Side-chain requirements of a minibinder against an acyl-CoA thioesterase

The surface covered by the binder was an exposed β-strand, together with a neighbouring helix and nearby loops, on an acyl-CoA thioesterase from Deinococci. A script edited a 76-residue minibinder against it, each trial starting from the best design so far, the current lead. All structures and binding outcomes described here were computed, not measured.

Target sequence: MSDTAPLEQDPGAQPRGPVTSIDLQLRFGDTDALGHVNNAVYASYAELGRVDFVERLRLPAGSFILARLAMDFRRQVKLGERCRITTEVARLGTTSVTMRQVMYAEDEVACEFEAVAVWFDYAANRPVPIPPEARARLLGHD

Starting binder: GEHIESLEVILRPDFVLVKIRVGGKDLEFLFDMKVDLNNPRLEIDFPFDVEKNEITVTVRVINKGKKSEKSKTSKL

Predicted starting complex, target first:
């Protein structure tokens, strides 16, 4: 019970791996009748960010299954705004990775995402531990 | 590249529609629920039951601390 608390914030409180970013091309078909980006496409934008993240880390395509997605809608986005989405690891478990993603419109936060994905063995049809090489890449260690 | 090959979420004042492509199948889950579209938080969980070969989709909508939640299950 007699824990000595760490003194302050410490940068080791969570993983600090790579951060990726992609530009998003908003299309007329992505907007509603009021000219705002339809809520239906935000999950697709987040997926594009995660696909890019996995590819840049040279992880096998299709290794992860999405198990959870949380979206905090912060403001509406209009056709014509410059948008990008960032992706980074927030937490790494035995079989799972939690990715934090942020969509920006004109450099303002428009939506925040938390995605939990699990490493999946299709032959066994179940989640399995993230392989050591993949774990190292998710942590930025190559 | 995920087991869920695509995810689309349609959010309207009176429902949430979750469309999933998984294992080559297209599934839709319609949840009748009131949604305040002013800065909502939406949480979606997709647990698999390997023994039953089922997916359960749970949607939670949160606005300023008020929460609503519904779940539906489908065979894969």
């Amino acid at each position: 019970m007699s824990d000595t608390a760490p003194l302050e914030q410490d940068p080791g409180a969570q993983p600090r791996g790579p951060v990726t970013s992609i530009d998003l091309q908003l299309r007329f078909g992505d907007t509603d009748a009021l000219g705002h980006v339809n809520n239906a496409v935000y999950a697709s934008y987040a997926e594009l960010g995660r696909v890019d993240f996995v590819e840049r880390l040279r992880l096998p395509a299709g290794s992860f299954i999405l198990a959870r997605l949380a979206m905090d809608f912060r403001r509406q986005v209009k056709l014509g705004e410059r948008c990008r989405i960032t992706t980074e690891v927030a937490r790494l478990g035995t079989t799972s990775v939690t990715m934090r993603q942020v969509m920006y419109a004109e450099d303002e936060v428009a939506c925040e995402f938390e995605a939990v994905a699990v490493w999946f063995d299709y032959a066994a049809n179940r989640p399995v531990p993230i392989p050591p090489e993949a774990r190292a890449r998710l942590l930025g260690h190559d | 590249g995920e087991h869920i090959e695509s995810l689309e979420v349609i959010l309207r004042p009176d429902f949430v529609l979750v469309k999933i492509r998984v294992g080559g199948k297209d599934l839709e889950f319609l949840f009748d629920m009131k949604v305040d579209l002013n800065n909502p938080r939406l949480e979606i969980d997709f647990p698999f039951d390997v023994e039953k070969n089922e997916i359960t989709v749970t949607v939670r909508v949160i606005n300023k601390g008020k929460k609503s939640e519904k779940s539906k299950t489908s065979k894969l």

In the starting model, the binder's fourth strand and its flanking loops paired with the target backbone from Ala67 to Phe73, while its first strand lay against the target helix around Ala40.

Trial 1 changed proline 40 to valine and arginine 41 to asparagine, and predicted binding was far weaker. Pro40, just before the fourth strand, had rested on target Phe73 and formed a backbone hydrogen bond with it, while Arg41 had made a salt bridge with target Asp72. The variant could not be placed reliably on the target. Losing either the proline's rigidity or the charge pair may have been responsible.

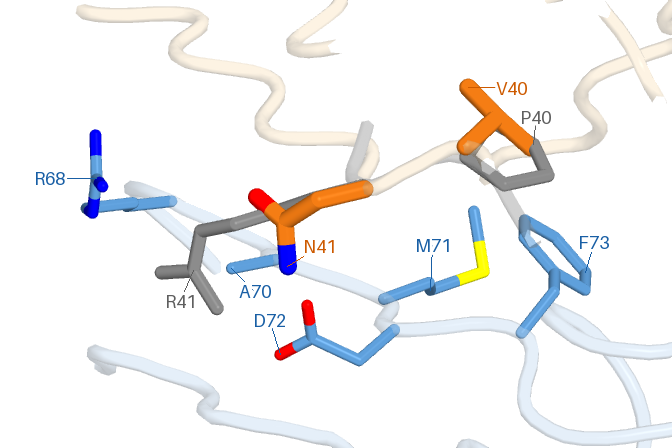
Proline 40 to valine and arginine 41 to asparagine, overlaid on the earlier pose near target Asp72 and Phe73, with old side chains gray, new ones orange and target residues blue. Here and below, any dashes link polar atoms that lie close in one sampled model; the text counts only contacts that most of the models share.

Trial 2, glycine 1 to lysine with phenylalanine 46 to alanine, was computed to be strongly unfavorable. Gly1 had made no lasting contact, whereas Phe46, just after the fourth strand, had lain across target Leu66, Ala67 and Arg68. No dependable pose emerged. Removal of the aromatic ring was the likelier cause, although the edits were not separated.

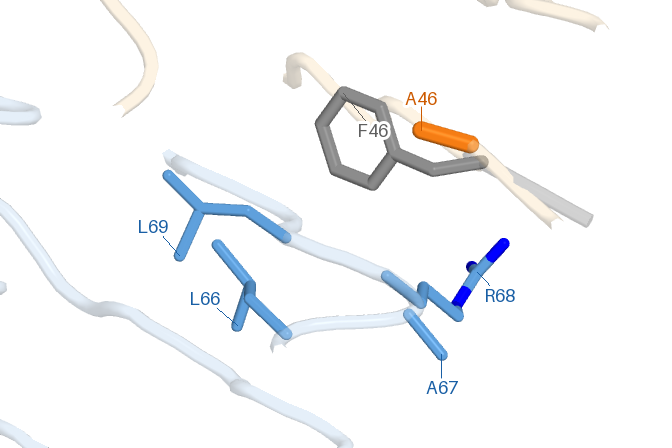
Phenylalanine 46 to alanine, overlaid on the earlier pose beside target Leu66 to Leu69.

With leucine 42 to glutamine, the design in trial 3 was predicted to bind worse. Leu42, in the fourth strand, had shared a backbone hydrogen bond with target Met71. Gln42 kept no stable contact, and the binder adopted a different pose, suggesting that a polar amide was poorly suited to this stretch of the strand pairing.

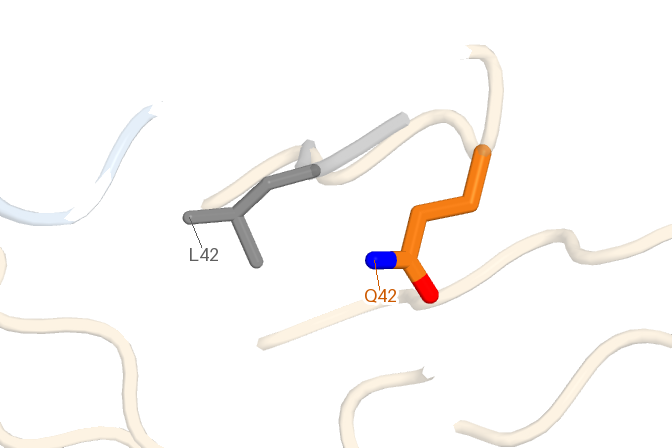
Leucine 42 to glutamine, with the old binder superimposed on the new pose.

Trial 4 combined glutamate 2 to serine with arginine 12 to tyrosine, and predicted binding was weaker. Glu2, near the amino terminus, had grazed target Ile65, and Ser2 only brushed that residue and target Asn125. In the first strand, Tyr12 lost the faint contact of Arg12 with target Asn38. Such marginal changes did not explain the result.

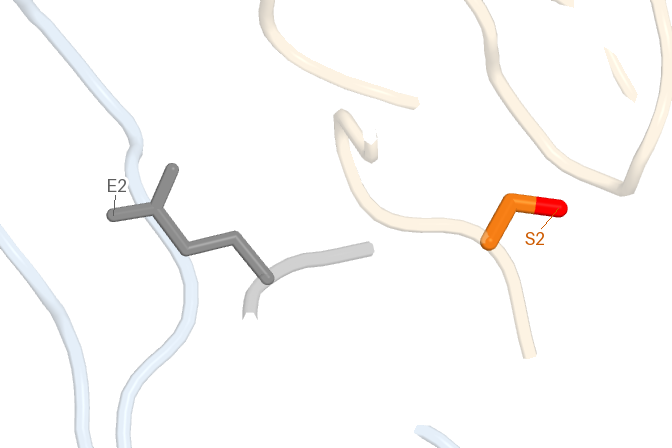
Glutamate 2 to serine, with the old binder superimposed on the new pose.

Trial 5 changed asparagine 39 to arginine and valine 50 to phenylalanine, a pair computed to be favorable. Both lay in loops. Arg39 leaned on target Arg74 much as Asn39 had. Val50 had scarcely reached target Asn125, but Phe50 settled against target Phe120 and Pro127. An aromatic ring suits such a nonpolar patch and plausibly supplied the gain, though neither edit was tested alone. Both were carried forward.

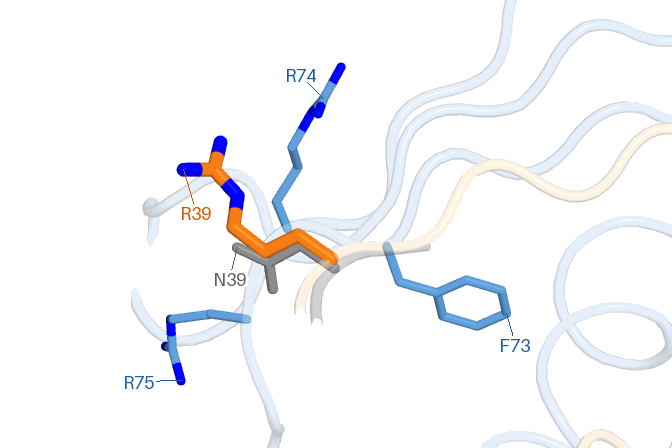
Asparagine 39 to arginine beside target Phe73, Arg74 and Arg75.

In trial 6, valine 9 to arginine and isoleucine 10 to valine gave a design predicted to bind far worse. In the first strand, Val9 had packed against target Met71, whereas Arg9 met target Ala43 instead. Position 10 stayed on target Ala40. The probable difficulty was a long, charged side chain at a small hydrophobic site, and neither edit was kept.

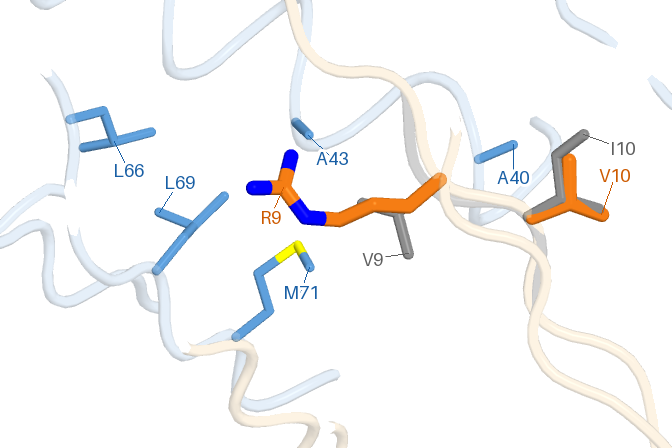
Valine 9 to arginine and isoleucine 10 to valine near target Ala40, Ala43 and Met71.

Trial 7 changed leucine 42 to isoleucine, and predicted binding was stronger. Ile42 retained the backbone hydrogen bond with target Met71 but lost the packing that Leu42 made against it in the current lead, so the contacts did not account for the gain. Isoleucine is nonpolar, unlike glutamine, and its β-branching favors strands more than leucine does, which may have steadied the pairing. The edit joined the current lead.

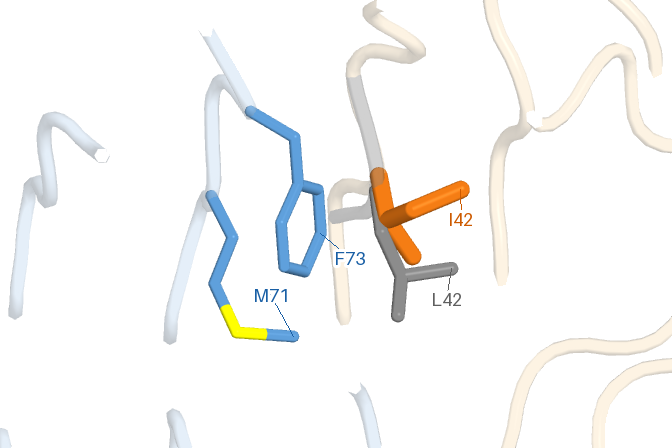
Leucine 42 to isoleucine beside target Met71 and Phe73.

Trial 8, phenylalanine 46 to valine, was computed to be highly unfavorable. Val46 kept its packing and backbone hydrogen bond with target Ala67 but no longer reached Leu66 or Arg68, and binder Asp45 also stopped packing against that arginine. New contacts of binder Val9 with target Ala40, and of binder Ile42 with target Met71 and Phe73, did not compensate. Together with the alanine variant, this implied that the site needed a large side chain, and Phe46 stayed.

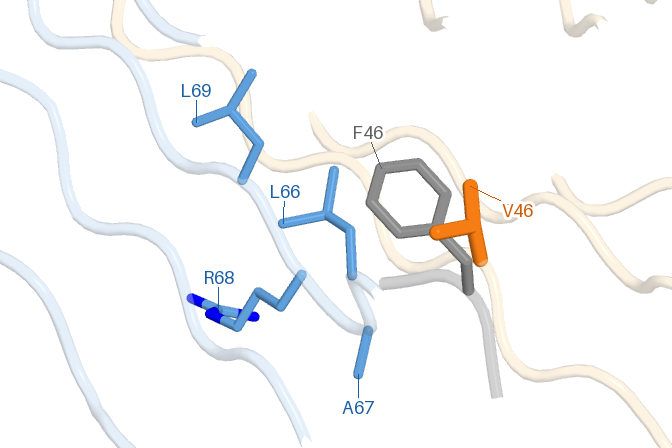
Phenylalanine 46 to valine beside target Leu66, Ala67 and Arg68.

Trial 9 changed isoleucine 10 to asparagine and left predicted binding about the same. Ile10 had only skimmed target Asn39 and Ala40 in the current lead, while Asn10 sat more closely on Ala40. The position appeared to tolerate a polar residue, but the edit was not adopted.

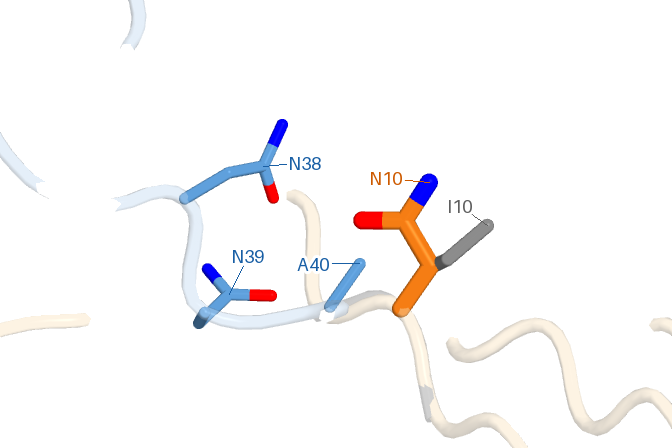
Isoleucine 10 to asparagine near target Asn38, Asn39 and Ala40.

Lysine 66 to glutamate, in trial 10, was computed to be neutral. Neither side chain engaged the target from the binder's sixth strand, which probably explained why reversing the charge mattered so little. The lysine remained.

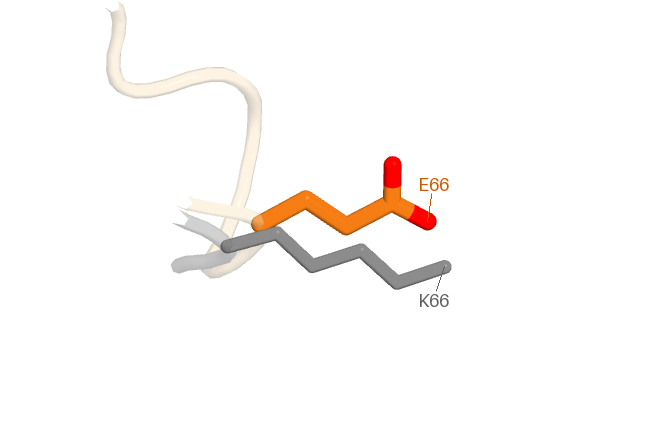
Lysine 66 to glutamate in the binder.

Trial 11 paired glutamate 2 to proline with isoleucine 10 to asparagine, and the design was predicted to bind better. Glu2 had no persistent contact in the current lead, whereas Pro2 lay against target Ile65 and Phe120. Asn10 again sat on target Ala40, and binder Leu7 lost its contact with target Leu69. Because the asparagine alone had been neutral, the gain pointed to the proline, whose rigid, nonpolar ring seemed well matched to these hydrophobic residues. Both edits were carried forward.

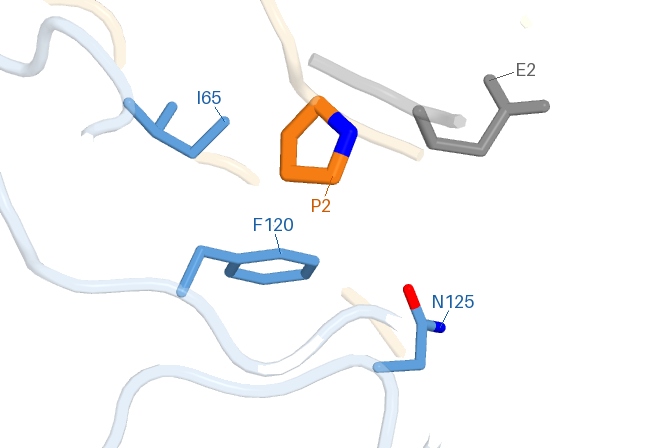
Glutamate 2 to proline near target Ile65, Phe120 and Asn125.

In trial 12, glutamate 8 to methionine and glutamate 54 to threonine made no appreciable difference to predicted binding. In the first strand, Glu8 had lightly touched target Ala40 and Ser44. Met8 packed against Ala40, and binder Leu7 regained target Leu69, while position 54, in the fifth strand, stayed off the interface. Neither edit was retained.

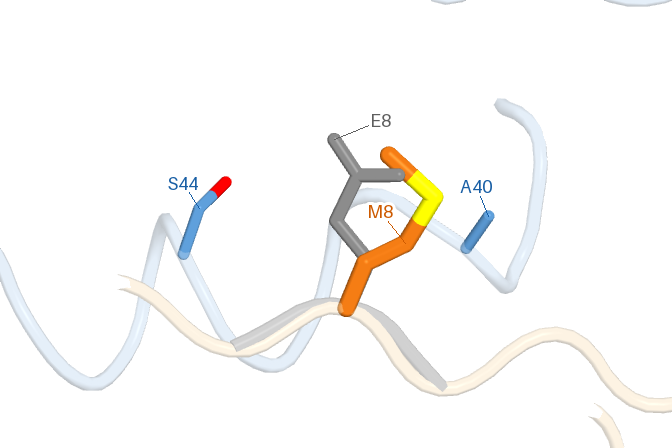
Glutamate 8 to methionine near target Ala40 and Ser44.

Trial 13 repeated glutamate 8 to methionine, now with asparagine 53 to lysine, and predicted binding was again unchanged. Met8 once more rested on target Ala40, and loop position 53 had no lasting contact before or after. Extra packing at position 8 apparently added little, and the current lead stood.

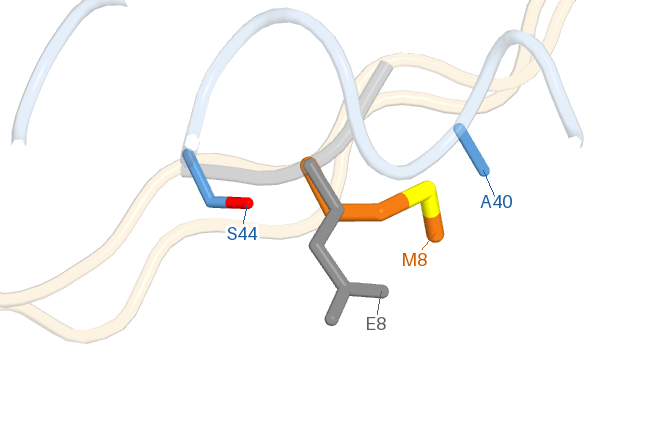
Glutamate 8 to methionine, with target Ala40 and Ser44 alongside.

Trial 14, valine 18 to leucine with glutamate 54 to threonine, was computed to be about neutral. These positions, in the second and fifth strands, did not engage the target with either side chain, and the edits were set aside.

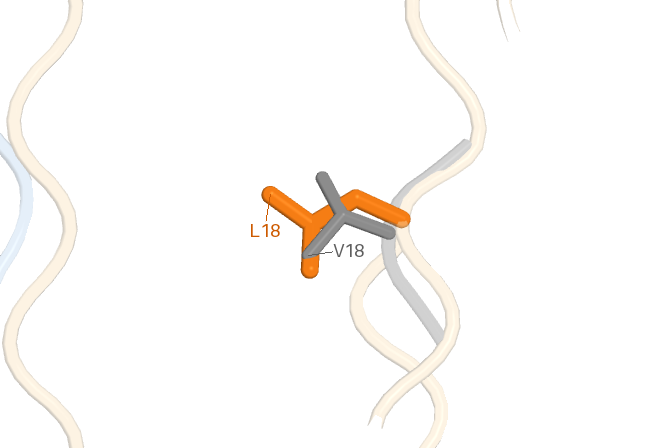
Valine 18 to leucine in the binder.

Trial 15 changed proline 2 to glutamine and asparagine 10 to valine, and predicted binding was weaker. Gln2 traded the proline's packing against target Ile65 and Phe120 for glancing contacts with Ile65 and Asn125. Val10 merely skirted target Asn39 and Ala40, where Asn10 had sat firmly on the latter. The result was consistent with a role for the proline, although the valine may have contributed. Both edits were discarded.

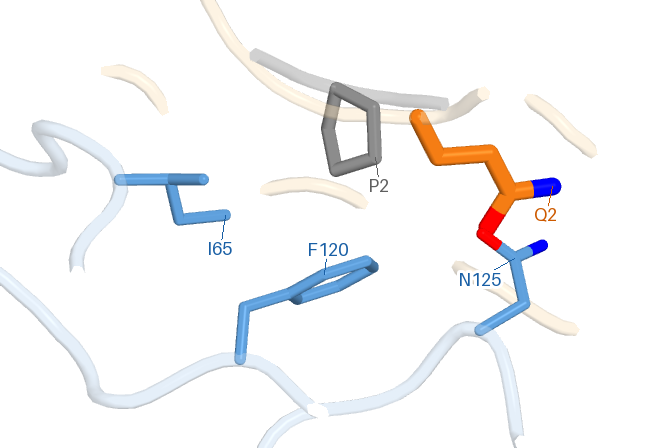
Proline 2 to glutamine near target Ile65, Phe120 and Asn125.

In trial 16, arginine 21 to lysine and lysine 34 to proline gave a design predicted to bind about as well as the current lead. Neither the second-strand position nor the loop position held a target contact in either design, and the edits were not kept.

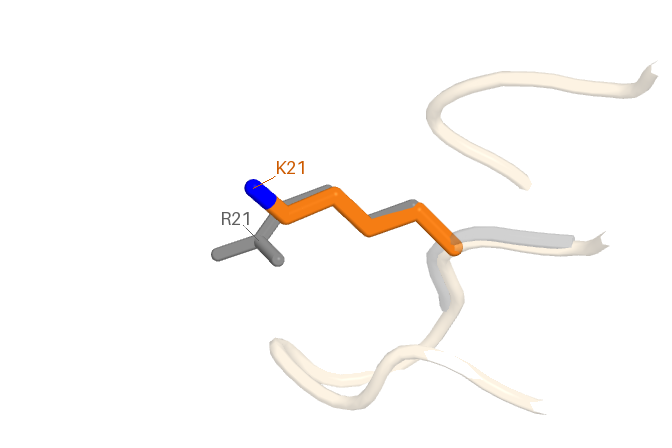
Arginine 21 to lysine in the binder.

The best design was therefore that of trial 11, predicted to bind far better than the start. It carried Pro2, Asn10, Arg39, Ile42 and Phe50.

Final binder: GPHIESLEVNLRPDFVLVKIRVGGKDLEFLFDMKVDLNRPRIEIDFPFDFEKNEITVTVRVINKGKKSEKSKTSKL

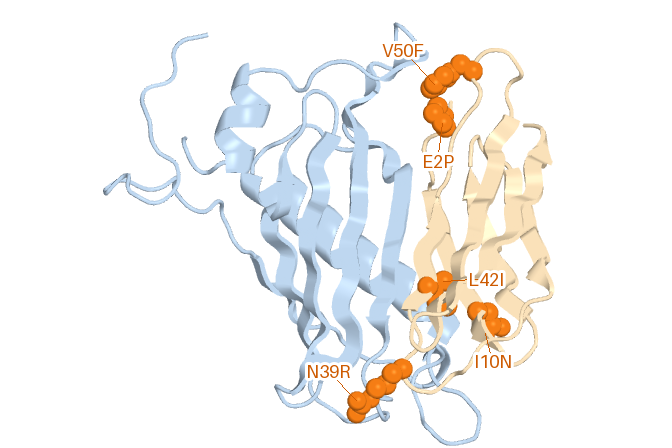
The final complex, with the target pale blue, the binder pale orange and side chains that differ from the start as orange spheres.

Overall, the predictions favored a binder that paired with the target strand through the backbone at positions 40, 42, 44 and 46, with a β-branched hydrophobic residue at 42 and a large aromatic one at 46. They favored nonpolar rings at binder positions 2 and, less certainly, 50, covering target Ile65, Phe120 and Pro127. Paired edits supported keeping a small hydrophobic residue at 9 against target Met71, and Pro40 and Arg41 against target Phe73 and Asp72. In the final model, binder Arg39 hydrogen-bonded to the backbone of target Arg74, and the unedited Glu43 and Asp45 formed salt bridges with target Arg68. The predictions disfavored small side chains at binder position 46, a polar one at 42 and probably a charged one at 9, and showed little reward for methionine at 8 or for edits away from the interface.